Editing a minibinder against a GIY-YIG nuclease family protein

The target was a GIY-YIG nuclease family protein from Flavobacteriales.

Target sequence: MKSEIKYIELKTGYSDNGPAWIGIVSFSKTGRTLYFDGKAFQSLNGNGISGNYYEIESGDEYWISGVKKNQNDRHLSGGGKINIEKRVLSEYLQIINQTNLKEKDYDIIEVEEEIPTARINDIENQKHESESGIDINKRFLKPTEMTNDELKYFIDYYKDHSINGTYLKGRKNSRNTMNELIAEKENRKKKP

Starting binder, the first template: MSLDLDKLRRHARRYLRRAGFRGVSQDDFLEILIHFVQYHRRLAEAGEDYEPFELFARFLAEYR

Predicted starting complex, target first:
């Protein structure tokens, strides 16, 4: 199983201030699943906006990337210490070309051991059932690019958000998008 | 012109804070971004070419 040093940050939904780590990430044979700190992650379909991976068991979104030589691994609005796994400390210091870590910026920790092989197989099989059959990131498609099943699903999705969305302009935009999807669905009926 | 979604994602919460948004949930954050992407696409299809982050700031000012 391949492994690499990575930056890992929990996206808490309010800012880039979530807990963050630098540590060893292991990859499944296909590369579809990443493992760190007793947790398993898979890519967000369409590379989600708040994070690029989600933790399979919890559904929490994470940002997982290569470590930066300039130590700017957190995004612009983020702050806080980074937890660095003891076993990667020497490698990380070489990457950033430093002899010591600044204690104000880092905490040295040990993480949970890797997930047992039998549990890995269960987690990878579980991926097939984590979605309702419609990839929510297909919201970025033009109506003409959607399948009929996607059109049907997102018409209902935007109908709900046109009523229950948090912001007035969001509700109005959702109604407009719903109408565009309905128009495309009706246009397809004219071409049997 | 295609929108650089990765770049938008990296900076969007800063723009939300500047526009006065507080306590924005993950779901609301994603919805705002998707609505902006749709807005930008409609303008681009109409032949209008705006700098994406200037447009985003204006979008947010009206979104509240």
């Amino acid at each position: 199983m391949k492994s690499e040093i990575k930056y890992i940050e929990l996206k808490t939904g309010y800012s880039d201030n979530g807990p963050a780590w630098i540590g060893i990430v292991s990859f499944s044979k296909t590369g579809r699943t990443l493992y760190f700190d007793g947790k398993a992650f898979q890519s967000l379909n369409g590379n989600g906006i708040s994070g690029n991976y989600y933790e399979i068991e919890s559904g929490d979104e994470y940002w997982i990337s290569g470590v930066k030589k300039n130590q700017n691994d957190r995004h612009l609005s983020g702050g806080g210490k980074i937890n660095i796994e003891k076993r990667v400390l020497s490698e990380y210091l070489q990457i950033i070309n430093q002899t010591n870590l600044k204690e104000k910026d880092y905490d040295i920790i040990e993480v949970e051991e890797e997930i047992p092989t039998a549990r890995i197989n269960d987690i990878e099989n579980q991926k097939h059932e984590s979605e309702s059959g419609i990839d929510i990131n297909k919201r970025f498609l033009k109506p003409t690019e959607m399948t009929n099943d996607e059109l049907k699903y997102f018409i209902d999705y935007y109908k709900d958000h046109s009523i229950n969305g948090t912001y007035l302009k969001g509700r109005k935009n959702s109604r407009n998008t719903m109408n565009e999807l309905i128009a495309e669905k009706e246009n397809r009926k004219k071409k049997p | 012109m295609s929108l650089d979604l990765d770049k938008l994602r990296r900076h969007a919460r800063r723009y939300l804070r500047r526009a006065g948004f507080r306590g924005v949930s993950q779901d609301d954050f994603l919805e705002i971004l998707i609505h902006f992407v749709q807005y930008h696409r409609r303008l681009a299809e109409a032949g209008e070419d705006y700098e994406p982050f200037e447009l985003f700031a204006r979008f947010l000012a009206e979104y509240r």

All structures and binding effects here were computed, and none was measured in the laboratory.

Trial 1. We began with H35Q+Q38F, in the binder's second helix. His35 lay against target Gly170 and Asn173 and hydrogen-bonded to Ser174, while Gln38 hydrogen-bonded to target Tyr158 and Thr177. Once these edits were introduced, the design became a weaker binder in the prediction. It could not be placed reliably, perhaps because polar contacts were disrupted, though either edit could have been responsible.

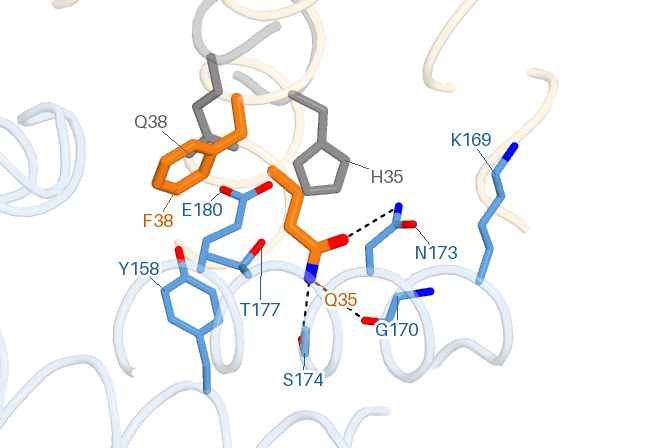
H35Q+Q38F, with old side chains in gray, new ones in orange, and target residues including Tyr158, Ser174 and Thr177 in blue. Dashes in these pictures mark polar contacts in a single prediction; only those that persist from model to model count as bonds in the text.

Trial 2. E31R replaced a glutamate that hydrogen-bonded to target His161 and Ser174. For predicted binding, the edit was detrimental. No dependable pose emerged, suggesting that a long, positively charged side chain suited this spot poorly.

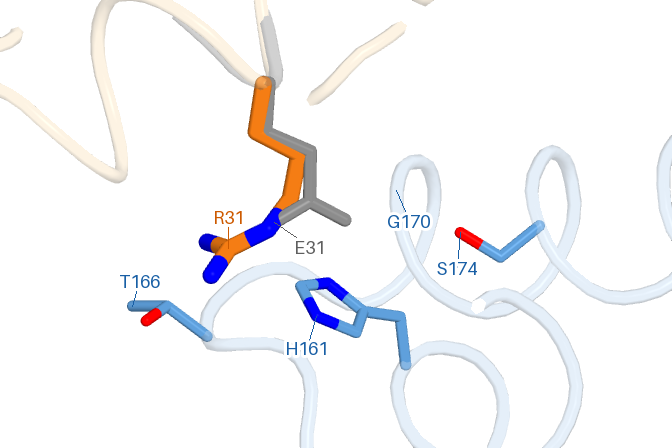
E31R overlaid on the template pose, near target His161 and Ser174.

Trial 3. Binder Arg41 hydrogen-bonded to the backbone of target Phe140 and leaned on Lys142. For the R41K variant, modeled binding probably deteriorated. Its placement was uncertain, but since lysine kept the charge, arginine's reach or broad guanidinium group may have mattered.

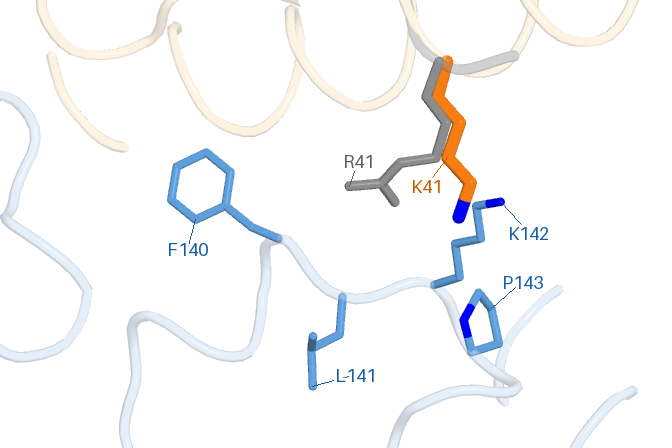
R41K overlaid on the template pose, near target Phe140 and Lys142.

Trial 4. V37E+E62R changed a valine resting on target Phe140 and a loop glutamate that grazed target Lys169. This pair in the binder weakened predicted binding. The complex was poorly defined. A charge beside a hydrophobic ring was a plausible cause, although the edits were not separated.

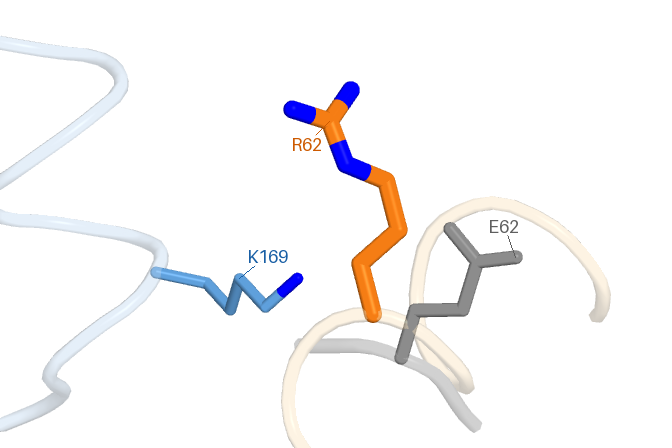
E62R overlaid on the template pose, near target Lys169.

Trial 5. Binder Arg42 formed a salt bridge with target Glu180. The R42H form was predicted to grip the target about as tightly as the template. The pose shifted and histidine hydrogen-bonded to Glu180, which may have compensated for the lost bridge. The edit was not kept.

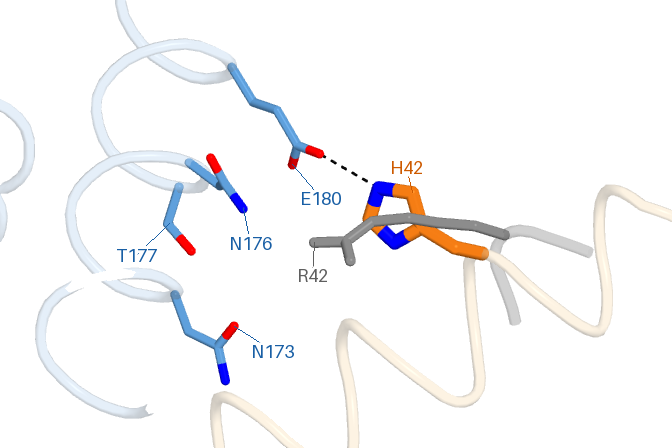
R42H near target Thr177 and Glu180.

Trial 6. F21V+I34Y altered a loop phenylalanine touching target Tyr167 and a second-helix isoleucine touching target Arg139 and Phe140. With these edits, computed binding came out weaker than for the template. No convincing pose was found. Valine may have been too small, tyrosine too bulky, or both.

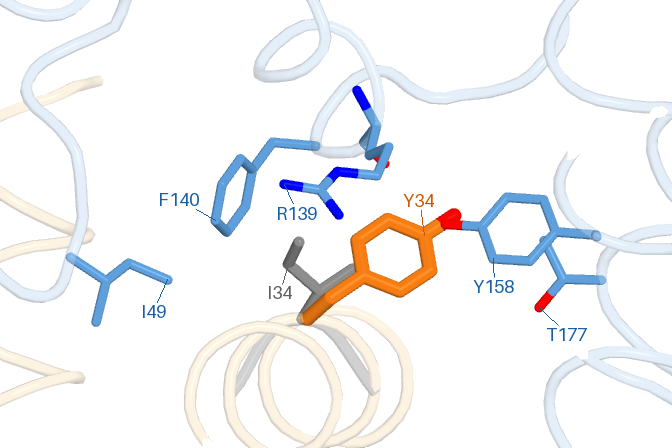
I34Y overlaid on the template pose, near target Arg139 and Phe140.

Trial 7. R41S+Y63H replaced the arginine beside target Phe140 and Lys142, and a tyrosine covering target Tyr167, Lys169 and Gly170. Once both were introduced, the design was expected to bind more weakly. New contacts could not be assigned, but shrinking these side chains plausibly cost packing at either site.

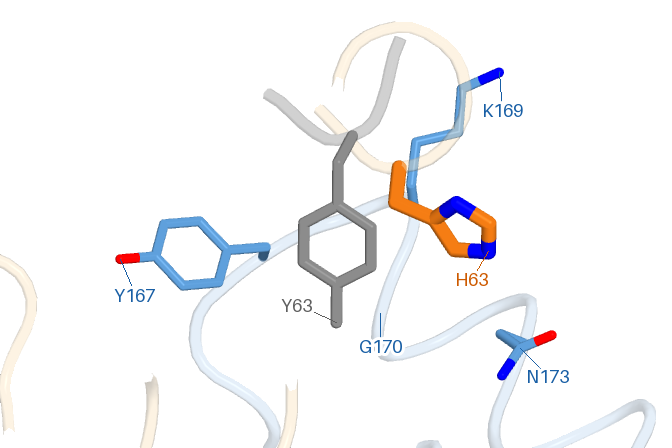
Y63H overlaid on the template pose, near target Tyr167, Lys169 and Gly170.

Trial 8. F21L changed only the phenylalanine against target Tyr167. For modeled binding, it was detrimental. The binder had no settled position. As leucine is also hydrophobic, the size or flat face of the ring seemed to matter.

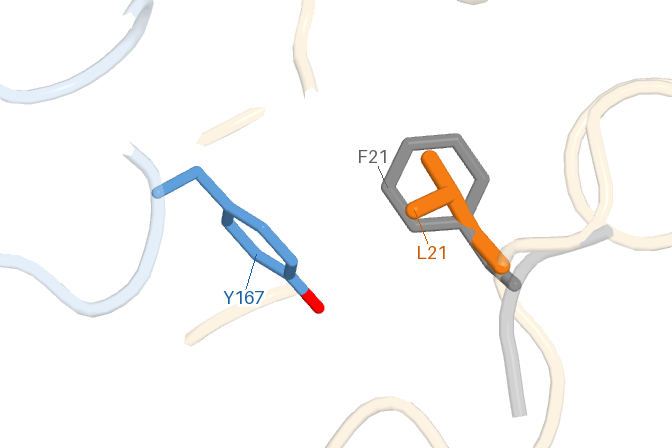
F21L overlaid on the template pose, near target Tyr167.

Trial 9. H35Y+Q38K revisited the histidine bonded to target Ser174 and the glutamine bonded to target Tyr158 and Thr177. For this variant, computed binding probably deteriorated. Without a trustworthy pose, added bulk and added charge both remained possible explanations.

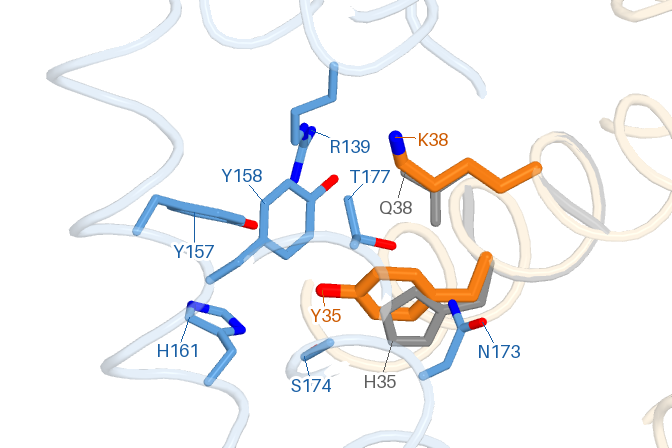
H35Y+Q38K overlaid on the template pose, near target Tyr158, Ser174 and Thr177.

Trial 10. Binder Asp28 hydrogen-bonded to target Thr166 and sat against Tyr167. D28F in the binder weakened predicted binding. The geometry was unresolved, but a large ring unable to make that hydrogen bond was presumably a poor substitute.

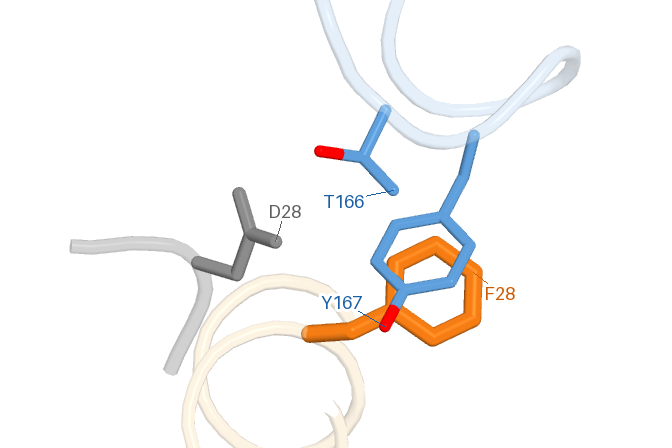
D28F overlaid on the template pose, near target Thr166 and Tyr167.

Trial 11. E31M replaced the glutamate bonded to target His161 and Ser174. This form was predicted to grip the target more tightly, and it became the template. Methionine nestled against target Tyr157, Tyr158 and His161, suggesting that these rings preferred a flexible, nonpolar partner to either glutamate or arginine. Elsewhere, binder His11 reached target Ile49, and binder His35 and Tyr63 gained hydrogen bonds to the target backbone, while binder Ile32 left target Tyr167.

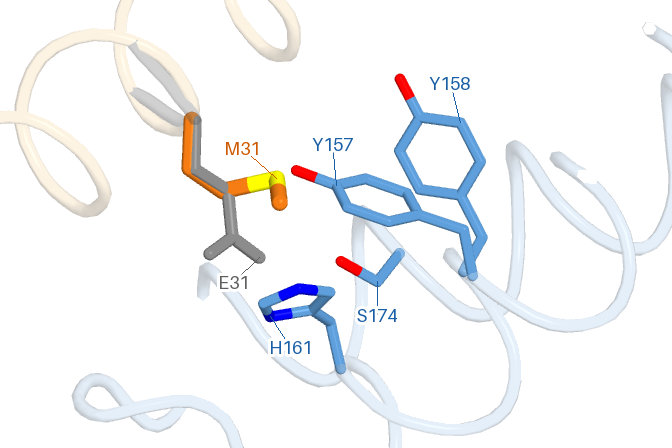
E31M near target Tyr157, Tyr158 and His161, with the previous binder overlaid on the new pose.

Trial 12. D27E+E62D lengthened an aspartate with no stable target contact and shortened a glutamate that now formed a salt bridge with target Lys169. With this pair, predicted binding came out stronger than for the template, and both edits were kept. In a shifted pose, binder Glu27 hydrogen-bonded to target His161, binder Asp62 retained the bridge, and binder His11 left target Ile49. The longer reach at position 27 may have helped, but neither edit was tested alone.

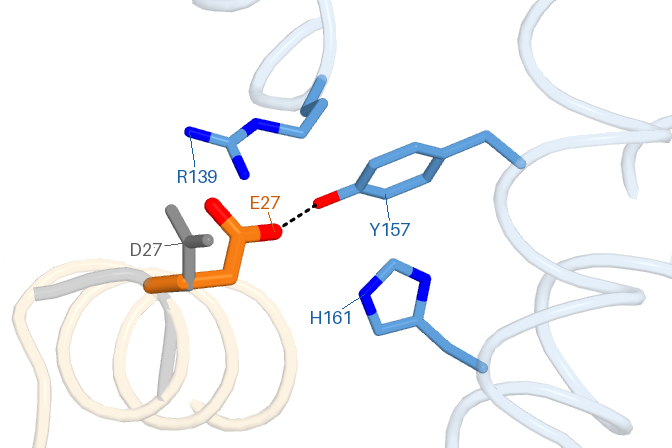
D27E near target Tyr157 and His161, with the previous binder overlaid on the new pose.

Trial 13. Binder His35 touched target Gly170, Asn173 and Ser174, hydrogen-bonding to the last. For the H35N variant, modeled binding probably deteriorated. Asparagine retained only the contact with Asn173, apparently falling short of the others in this pose.

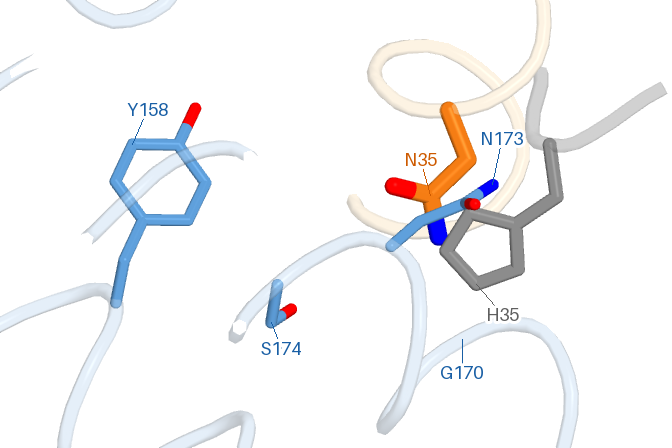
H35N near target Gly170, Asn173 and Ser174.

Trial 14. R42N+D62Q neutralized an arginine bonded to target Thr177 and Glu180, and the aspartate paired with target Lys169. These edits in the binder weakened computed binding. The pose moved, binder Asn42 found no steady partner, and Gln62 only brushed target Lys169. Binder Gln38 also lost its bond to target Tyr158. The missing salt bridges likely outweighed new packing elsewhere.

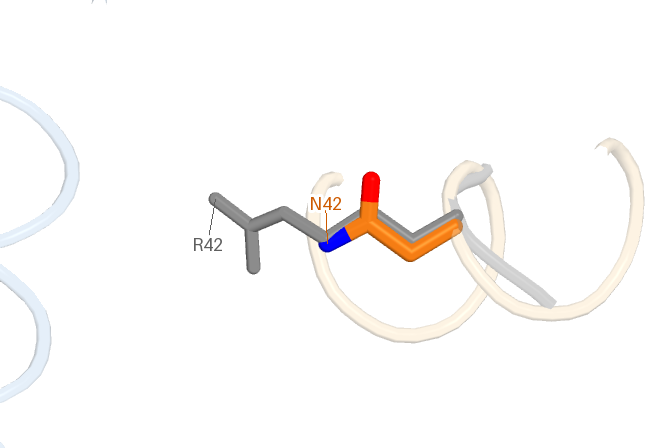
R42N with the previous binder overlaid on the new pose and no target residue near enough to draw.

Trial 15. E27D+R42E shortened the glutamate bonded to target His161 and reversed the charge facing target Glu180. This form was predicted to grip the target far less tightly. The pose shifted, binder Asp27 scarcely reached target His161, and binder Glu42 sat close to target Glu180. Repulsion between those acids was a likely contributor, though its share was not isolated.

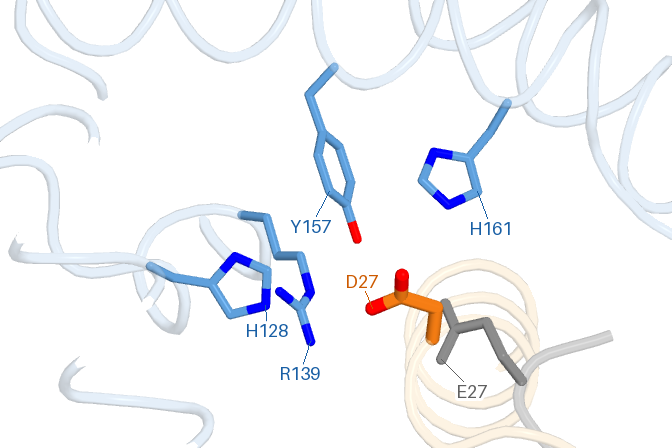
E27D near target Arg139, Tyr157 and His161.

Trial 16. A61K replaced a third-helix alanine that made no lasting target contact. With this edit, predicted binding came out about equal to that of the template, which was retained. Although the pose shifted, lysine also found no partner, which probably explained the indifference.

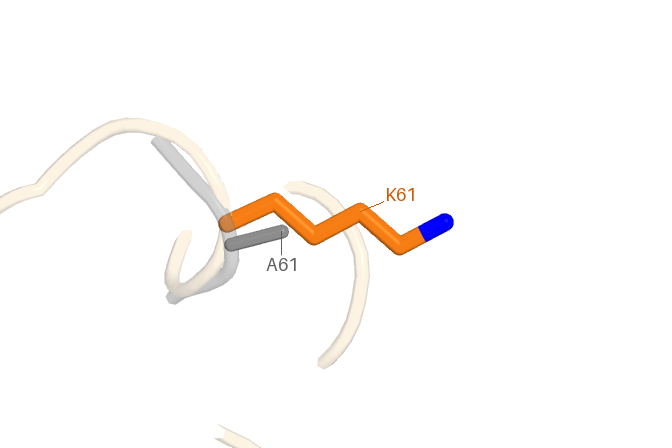
A61K with the previous binder overlaid on the new pose and no target residue near enough to draw.

Trial 17. L30E+I34V changed a leucine that skimmed target Arg139 and the isoleucine against target Arg139 and Phe140. Once these were introduced, the design became a tighter binder in the prediction and took over as template. The pose shifted, binder Glu30 formed a salt bridge with target Arg139, and binder Val34 kept isoleucine's contacts while adding target Tyr158. Charge pairing, a snugger fit or both could have explained the gain.

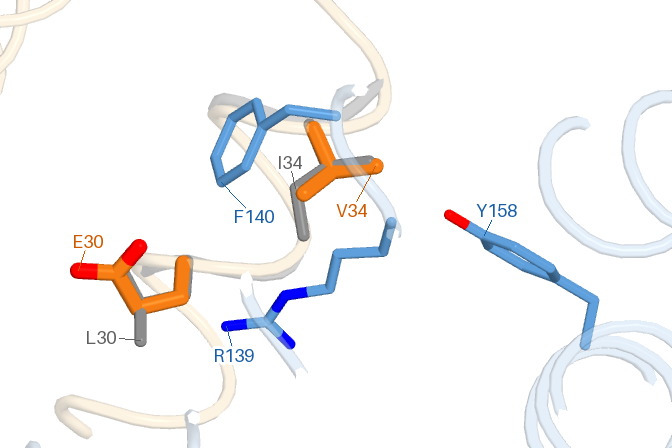
L30E+I34V near target Arg139, Phe140 and Tyr158, with the previous binder overlaid on the new pose.

Trial 18. H35N was tried on this template, where histidine touched target Gly170 and Asn173 and hydrogen-bonded to Ser174. For predicted binding, the edit was beneficial, and it was kept. Asparagine held the contacts with Asn173 and Ser174 and hydrogen-bonded to the Gly170 backbone. Binder Gln38 traded its bonds to target Tyr158 and Thr177 for bonds to the backbone of Arg139, Phe140 and Leu141, while binder Arg41 lost its bond to target Phe140. The same edit had hurt in trial 13, so the shift accompanying L30E+I34V may have brought the shorter side chain within reach.

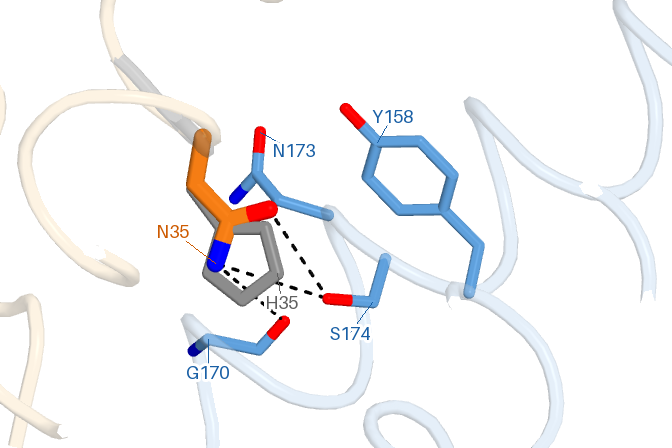
H35N near target Gly170, Asn173 and Ser174, with the previous binder overlaid on the new pose.

That design was the best overall. It carried D27E+L30E+E31M+I34V+H35N+E62D, had a confidently modeled interface, and was predicted to bind far better than the starting binder.

Final sequence: MSLDLDKLRRHARRYLRRAGFRGVSQEDFEMILVNFVQYHRRLAEAGEDYEPFELFARFLADYR

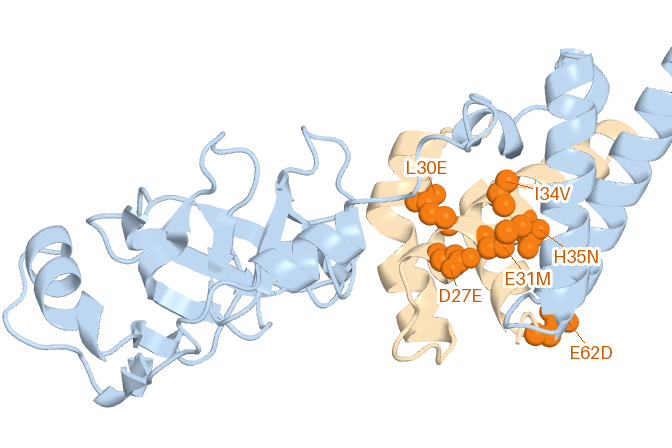
The final complex, with the target pale blue, the binder pale orange and the side chains that differ from the start as orange spheres.

So what did this target want? The predictions favored an interface carried by the binder's second helix. Its nonpolar Met31, Val34 and Val37 covered the aromatic surface formed by target Phe140, Tyr157 and Tyr158. Its polar Asp28, Asn35 and Gln38 supplied hydrogen bonds, although asparagine was preferred only after positions 30 and 34 had changed. Outside that helix, the models favored aromatic Phe21 and Tyr63 against target Tyr167.

They also favored complementary charges: binder Glu30, Glu45 and Asp62 opposite target Arg139, Lys142 and Lys169, respectively, and binder Arg41 and Arg42 near target Glu180. Binder Glu45 was never varied, and the role of binder Glu27 stayed uncertain, since it had no steady contact in the final complex. The predictions argued against an acid facing target Glu180, a charge at binder position 31, a bulky ring at 28, and smaller side chains at 21 or 41.